Interviewer: A tyrosine sits on a helix among aliphatic and acidic side chains at this site on the plasmid stabilization system protein of Calycomorphotria hydatis. The target sequence is: MSMYRIRVMPKARRQIEQITQWYHEQASSDVAETWYSGLVDSLDALTERPDRFDLAREDDAVPFELRAMLYGSGKKRNYRVLYTIQDTEVVVLAVRHVARRDLTIDDLQDA

The binder is a nanobody, numbered sequentially along its chain, and starts as: QVQLQESGGGLVQPGGSLRLSCAASGTNLRLRNLGWYRQAPGKERELVASIFASGGGIYAESVEGRFTISRDNVKNTLYLQMNSLKPEDTAMYYCRDLRSGSWGQGTQVTVSS

Here is the predicted structure of the unmutated complex.
């Protein structure tokens, strides 16, 4: 049994909701649910060795370790999941498309 | 075959509370990612909250701070505690096993004065 739990911060929750709604509108409910359920599975899997993914390129801009996991429901992994590890929690700070600009500390402070 | 049965719905005044239950058979909920969805009249079914197998949850912005998703692995049951209920929470509520995609039959929640 993993000793870590997932905590998804409010900004990341809103980003997940927005992306899910985008797939619902631009594709279908089935595509949106496949994306969402796959993301939930991938986030839960982070509780196993959460330090296995590399530091994010934005790590130098924040006062904590910032890691990134790539995610996608299809063949392309076109989303970045930004997270940190705090004690016994994996804290998910953002979920963003890989083409989006680099995050700043300001983007993460309202998480 | 996973079978899910919701209960605990009813009529409640605004500001009230309800606790929904989802009893599972044919599977052990302990290792599952699970969710509650709702469908209001004339609207599409929408996610309300989900819970990770490892613990922790994701909530829709509209219910954050008012609803709590949880599970009891001994009773093999998923819960949704709904506090500070509003008329816009009126809907049929469904539980779902996110991996299998299985749905329950739903339980009606009606919030009106």
């Amino acid at each position: 049994m993993s000793m870590y739990r997932i905590r998804v911060m409010p900004k990341a929750r809103r980003q997940i909701e927005q992306i899910t709604q985008w797939y619902h509108e631009q594709a279908s409910s089935d595509v949106a649910e496949t994306w969402y359920s796959g993301l939930v599975d991938s986030l839960d899997a982070l509780t196993e060795r959460p330090d296995r993914f590399d530091l994010a390129r934005e790590d130098d801009a924040v006062p904590f370790e910032l890691r990134a996991m790539l995610y996608g429901s299809g063949k392309k992994r076109n989303y970045r999941v930004l997270y940190t590890i705090q004690d016994t929690e994996v804290v998910v700070l953002a979920v963003r498309h890989v083409a989006r600009r680099d995050l700043t500390i300001d983007d993460l402070q309202d998480a | 075959q996973v079978q899910l049965q919701e209960s605990g719905g009813g009529l409640v005044q605004p500001g009230g509370s309800l606790r929904l239950s989802c009893a599972a058979s044919g599977t052990n909920l302990r290792l599952r990612n699970l969710g509650w969805y709702r469908q209001a009249p004339g609207k599409e079914r929408e996610l309300v909250a989900s819970i990770f197998a490892s613990g922790g949850g994701i909530y829709a912005e509209s219910v954050e701070g008012r609803f709590t998703i949880s599970r009891d692995n001994v009773k093999n049951t998923l819960y949704l505690q709904m506090n500070s209920l509003k008329p816009e929470d009126t809907a049929m509520y469904y539980c779902r096993d996110l991996r299998s995609g299985s749905w329950g039959q739903g339980t009606q929640v009606t919030v009106s004065s």

How do they meet?

Designer: Every structure and effect on binding here is a computed prediction, not a measurement. That tyrosine, target Tyr36, lies against binder Leu47 and Ser50. Nearby, the binder's Phe52 rests on an aliphatic patch, while its CDR3 residues Arg96 and Arg99 form salt bridges with target Glu33 and Asp41. Each variant is compared with the template, the best design so far.

Interviewer: For binding, is N33H an upgrade or a downgrade?

Designer: A large predicted downgrade. In CDR1, Asn33 lies against target Val40 and hydrogen-bonds to Asp41. Histidine brings a bulkier ring, but this variant has no reliable bound arrangement, so contacts cannot explain the drop.

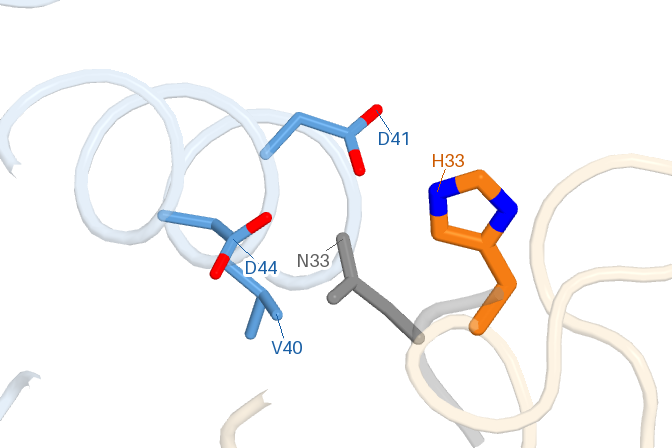
N33H is laid onto the template's pose, with the old side chain gray, the new one orange, and target Val40, Asp41 and Asp44 blue. Throughout, dashed lines are the polar contacts of just the one model drawn; the description keeps to bonds found in a majority of the models.

Interviewer: Does F52Y bind more tightly or more loosely than the template?

Designer: Far more loosely, by prediction. Phe52, in CDR2, touches target Ile6, Val8, Val40, Leu43 and Asp44. The variant cannot be placed with confidence. Plausibly, this largely nonpolar patch offers poor compensation for burying tyrosine's hydroxyl.

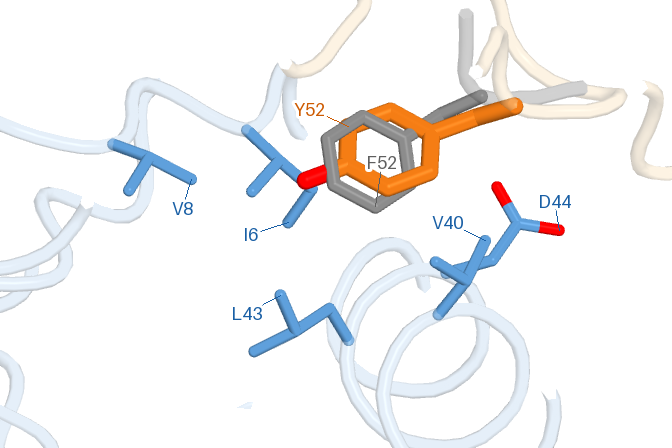
F52Y is shown with target Ile6, Val8, Val40, Leu43 and Asp44.

Interviewer: Does G56S hurt or help?

Designer: It hurts predicted binding. Gly56 in CDR2 only grazes target Arg5 and Ile6, whereas serine rests against Ile6 and hydrogen-bonds to its backbone. Those contacts look favorable and leave the loss unexplained.

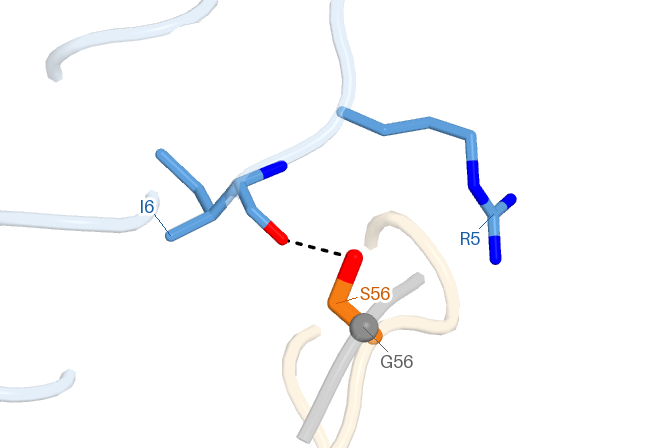
G56S appears beside target Arg5 and Ile6.

Interviewer: Is F52Y+G55D a weaker or stronger partner?

Designer: Much weaker, the prediction suggests, with no dependable placement. Tyrosine again replaces the binder's phenylalanine on the nonpolar patch, and aspartate replaces a CDR2 glycine that brushes target Arg5 and Ile6. F52Y is already very costly alone, so the aspartate's effect is unclear.

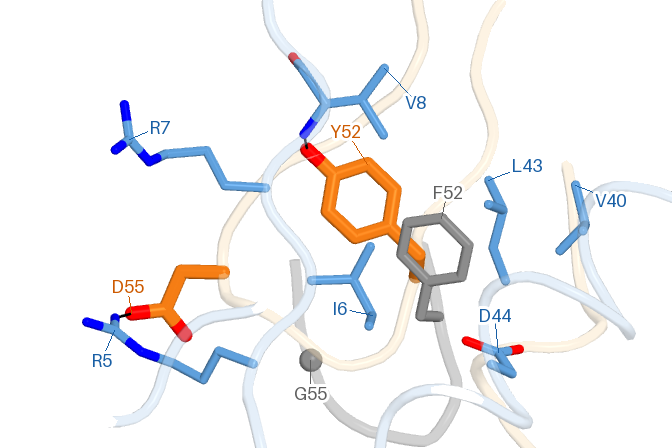
F52Y+G55D is shown with target Arg5, Ile6, Arg7, Val8, Val40, Leu43 and Asp44.

Interviewer: Is A53N+L98Q a gain or a loss?

Designer: A large computed loss. In the template, CDR2's Ala53 scarcely reaches target Asp44, and CDR3's Leu98 leans on target Val40. A polar glutamine may suit that valine poorly, but the new contacts are uncertain and neither change is isolated.

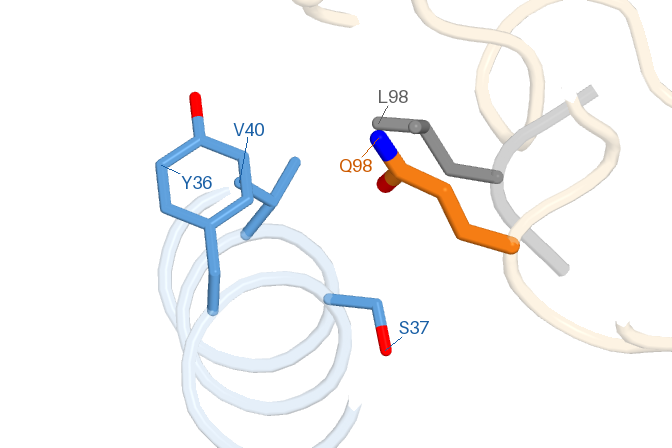
L98Q appears with target Tyr36, Ser37 and Val40.

Interviewer: After S54P+G56R, does the binder attach better?

Designer: No, it is predicted to attach far less well, without a convincing fit. Binder Ser54 makes backbone and side-chain hydrogen bonds with target Asp44. Proline has neither a backbone NH nor a hydroxyl, and arginine adds bulk and charge where binder Gly56 skims target Arg5. Either could be responsible.

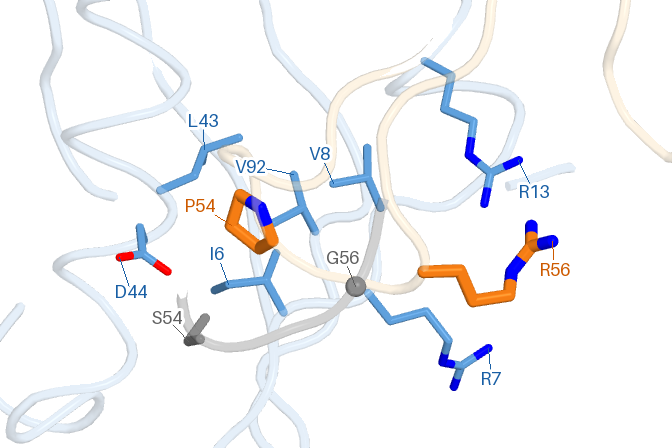
S54P+G56R is laid onto the template's pose with target Ile6, Arg7, Val8, Arg13, Leu43, Asp44 and Val92.

Interviewer: Is G56S+G57T an upgrade or a downgrade?

Designer: A predicted upgrade, and both changes enter the template. Binder Ser56 again turns a glancing contact into packing and a hydrogen bond with the backbone of target Ile6. Binder position 57 has no lasting target contact as either residue. Meanwhile, binder Tyr37 loses target Glu33, and binder Phe52 loses target Val8.

Since G56S alone fares worse, threonine makes the difference in this pairing. It may restrict a flexible, glycine-rich loop to a useful shape, though the contacts do not establish that.

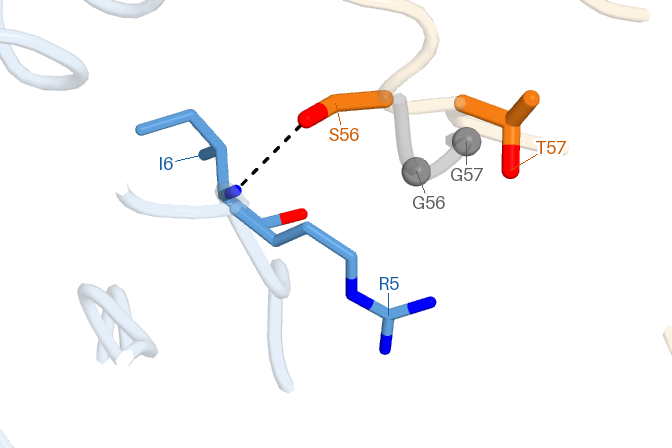
G56S+G57T is shown beside target Arg5 and Ile6.

Interviewer: Does F52L bind more tightly or more loosely than this template?

Designer: More loosely, as modelled. Leucine keeps the phenylalanine's contacts with target Val40, Leu43 and Asp44 but misses Ile6. Binder Arg96 gains packing against target Glu33, while binder Glu64 and Leu98 lose theirs against target Arg13 and Val40. The patch seems to need the ring's reach as well as its nonpolar character.

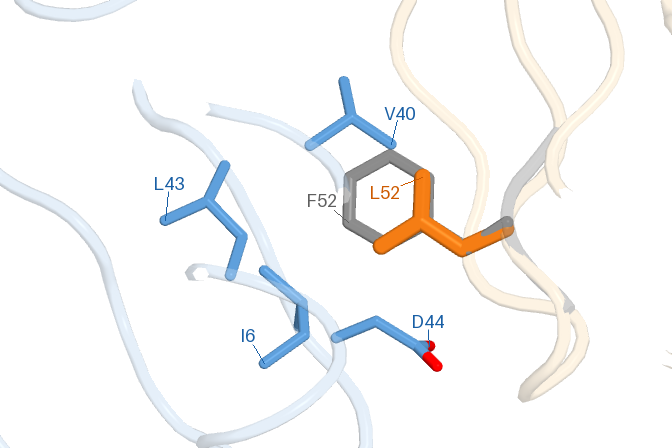
F52L appears with target Ile6, Val40, Leu43 and Asp44.

Interviewer: Say whether N33H hurts or helps on this template.

Designer: It helps predicted binding and is carried forward. Like asparagine, binder His33 touches target Val40 and hydrogen-bonds to Asp41, but it also lies against Asp41 and Asp44. That broader contact may explain the gain, although binder Glu64 loses packing with target Arg13. The same change fares very badly before G56S+G57T, so its value apparently depends on the neighboring CDR2 loop.

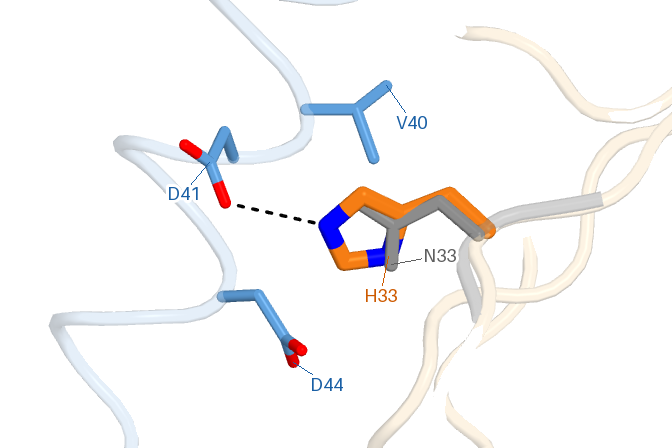
N33H is shown with target Val40, Asp41 and Asp44.

Interviewer: Is A53D+I58L a weaker or stronger partner?

Designer: Much weaker by prediction, with no trustworthy arrangement. Aspartate at binder position 53 would put negative charge near target Asp44, which alanine only brushes. Leucine alters the branching of CDR2's Ile58, which rests against target Val8 and Arg13. Repulsion and poorer fit are both plausible, and this pair cannot separate them.

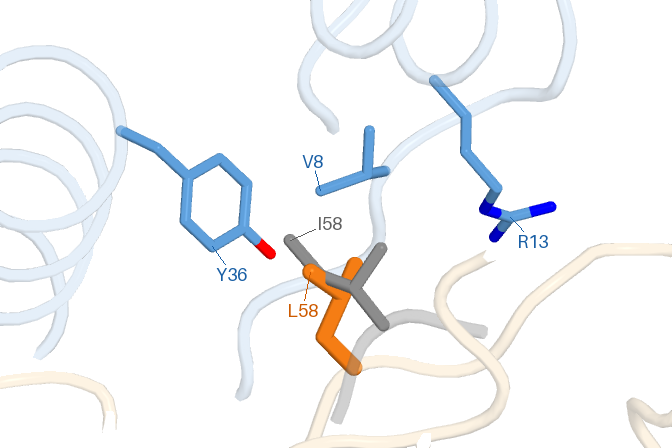
I58L appears with target Val8, Arg13 and Tyr36.

Interviewer: Is F52H a gain or a loss?

Designer: A large predicted loss. Binder Phe52 spans target Ile6, Val40, Leu43 and Asp44, while the histidine variant finds no clear footing. Its ring is smaller and more polar, which fits the reading that this position needs both size and hydrophobicity.

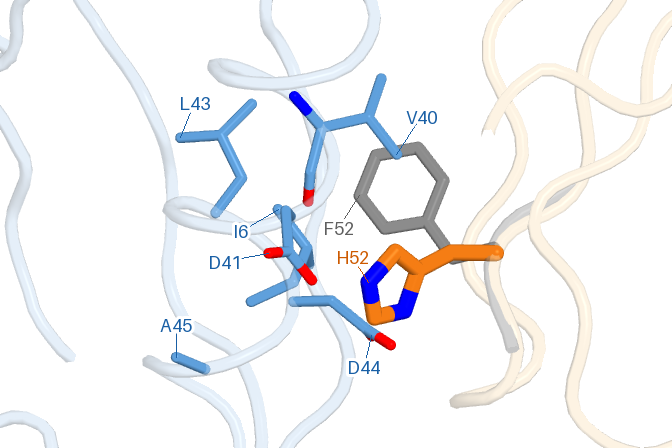
F52H is laid onto the template's pose with target Ile6, Val40, Asp41, Leu43, Asp44 and Ala45.

Interviewer: After S56N, does the binder attach better?

Designer: No, it is expected to attach less well. Asparagine keeps serine's packing and backbone hydrogen bond with target Ile6 and also reaches Arg5. However, binder Phe52 loses target Ile6, and binder Leu98 loses target Val40. The larger side chain may nudge the binder away from those nonpolar contacts.

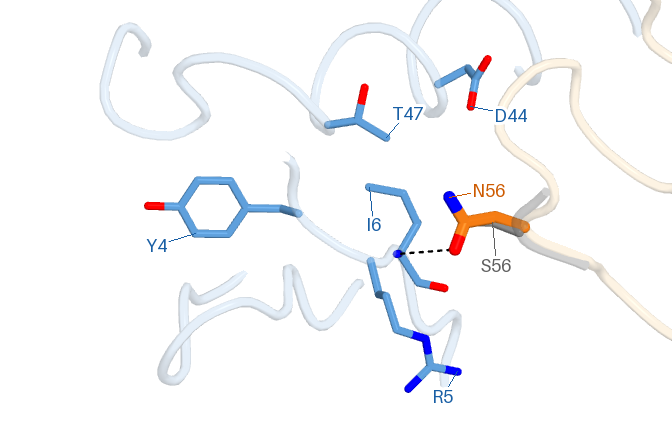
S56N is shown with target Tyr4, Arg5, Ile6, Asp44 and Thr47.

Interviewer: Is S54R an upgrade or a downgrade?

Designer: A computed downgrade. Arginine keeps the backbone hydrogen bond to target Asp44, lies against that residue, hydrogen-bonds to Thr47 and forms a salt bridge with Glu48. Serine's side-chain bond to Asp44 disappears, however. Elsewhere, binder Arg96 gains packing with target Glu33, and binder Leu98 trades target Val40 for a backbone hydrogen bond with Ser37. Perhaps the lost contacts are worth more than those a long, flexible side chain adds.

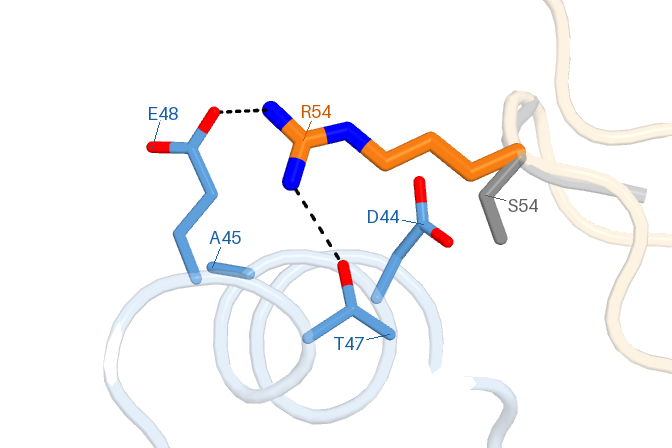
S54R appears with target Asp44, Ala45, Thr47 and Glu48.

Interviewer: Does F52Y+L98F bind more tightly or more loosely?

Designer: Far more loosely in the prediction, and its position on the target is uncertain. The hydroxyl returns to the binder ring that covers the nonpolar patch, while a bulkier ring replaces binder Leu98 against target Tyr36 and Val40. Tyrosine might account for the whole loss, so this says little about L98F.

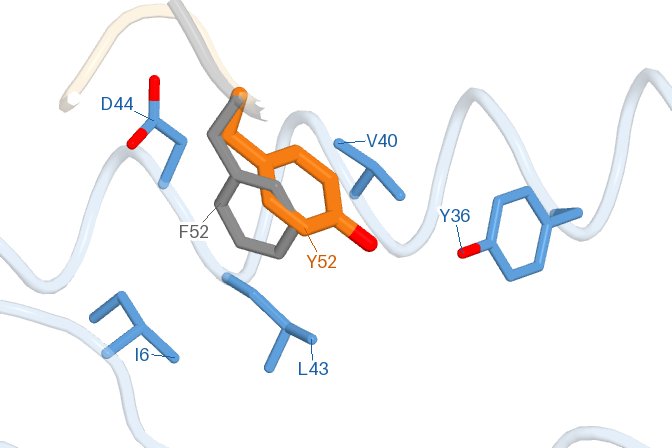
F52Y is laid onto the template's pose with target Ile6, Tyr36, Val40, Leu43 and Asp44.

Interviewer: Does S54V+R96K hurt or help?

Designer: It badly hurts predicted binding, leaving no credible complex. Valine lacks the hydroxyl that binder Ser54 offers target Asp44. Lysine keeps the charge of binder Arg96 but is shorter and may pair less well with target Glu33. Neither change can be singled out.

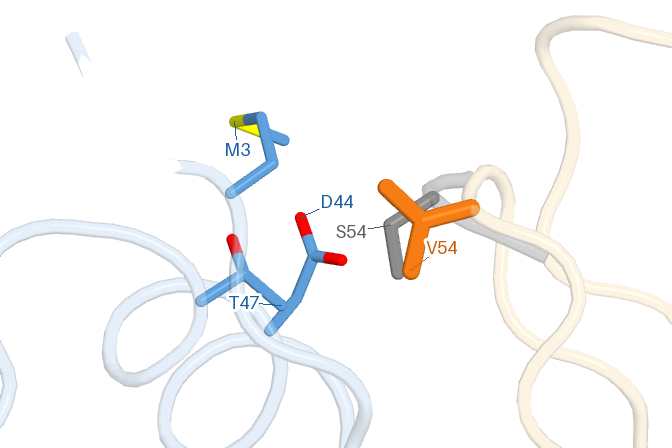
S54V is shown with target Met3, Asp44 and Thr47.

Interviewer: Is G55E a weaker or stronger partner?

Designer: Weaker, as computed. In this template, neither glycine nor glutamate at binder position 55 holds a steady target contact. Farther away, binder Leu98 loses target Val40 and gains a backbone hydrogen bond with Ser37. The effect looks indirect, possibly because the loop favors a turn that glycine makes easily.

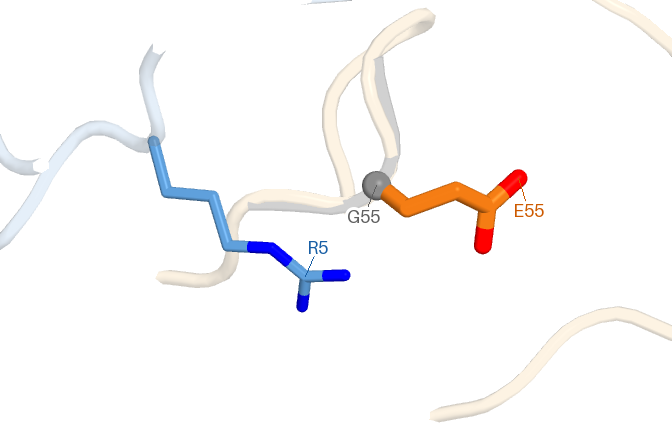
G55E appears with target Arg5.

Interviewer: After S56D, does the binder attach better?

Designer: No, far less well by prediction, with no settled placement. Binder Ser56 hydrogen-bonds to the backbone of target Ile6. Serine and asparagine can both donate a side-chain hydrogen bond, whereas charged aspartate cannot, and it is costly to strip of water. That may explain why it fares worse than either.

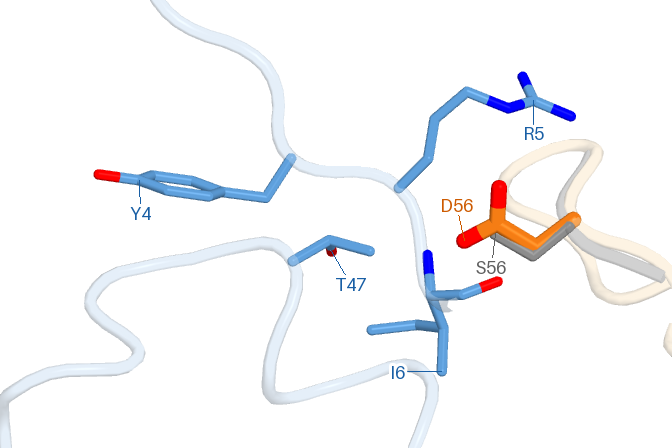
S56D is laid onto the template's pose with target Tyr4, Arg5, Ile6 and Thr47.

Interviewer: Which design is best overall?

Designer: The one carrying N33H+G56S+G57T. Its predicted binding is far better than the starting design's, with moderate confidence in the modelled interface. Its sequence is: QVQLQESGGGLVQPGGSLRLSCAASGTNLRLRHLGWYRQAPGKERELVASIFASGSTIYAESVEGRFTISRDNVKNTLYLQMNSLKPEDTAMYYCRDLRSGSWGQGTQVTVSS

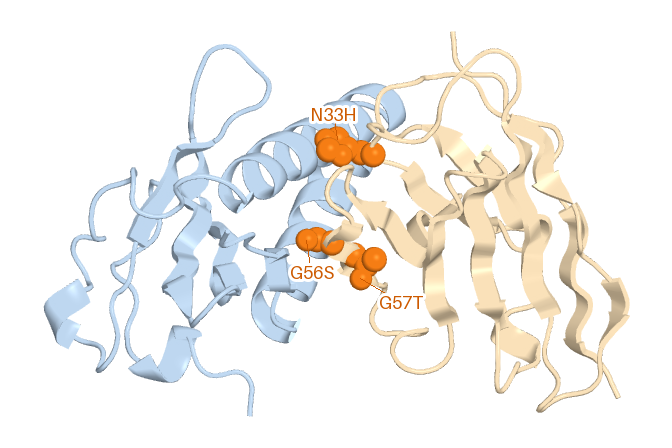
The whole final complex shows the target in pale blue and the binder in pale orange, with side chains that differ from the start as orange spheres.

Interviewer: What does this target want from a binder?

Designer: The predictions favor phenylalanine at binder position 52, covering target Ile6, Val40 and Leu43. Around it they favor small hydrogen-bonding side chains: Ser54 for target Asp44, and Ser56, accompanied by Thr57, for the backbone of target Ile6. With that loop in place, binder His33 suits target Val40, Asp41 and Asp44.

The favored design also keeps binder Leu47, Ser50 and Leu98 around target Tyr36. Its Arg96 and Arg99 pair with target Glu33 and Asp41, and its Glu61 and Glu64 with target Arg14 and Arg13, though no variant isolates these binder residues.

The predictions argue against smaller or more polar residues at binder position 52, arginine at 54, glutamate in place of Gly55, and larger or acidic replacements for Ser56. They favor preserving the nonpolar contacts with target Ile6 and Val40 over adding polar contacts at their expense.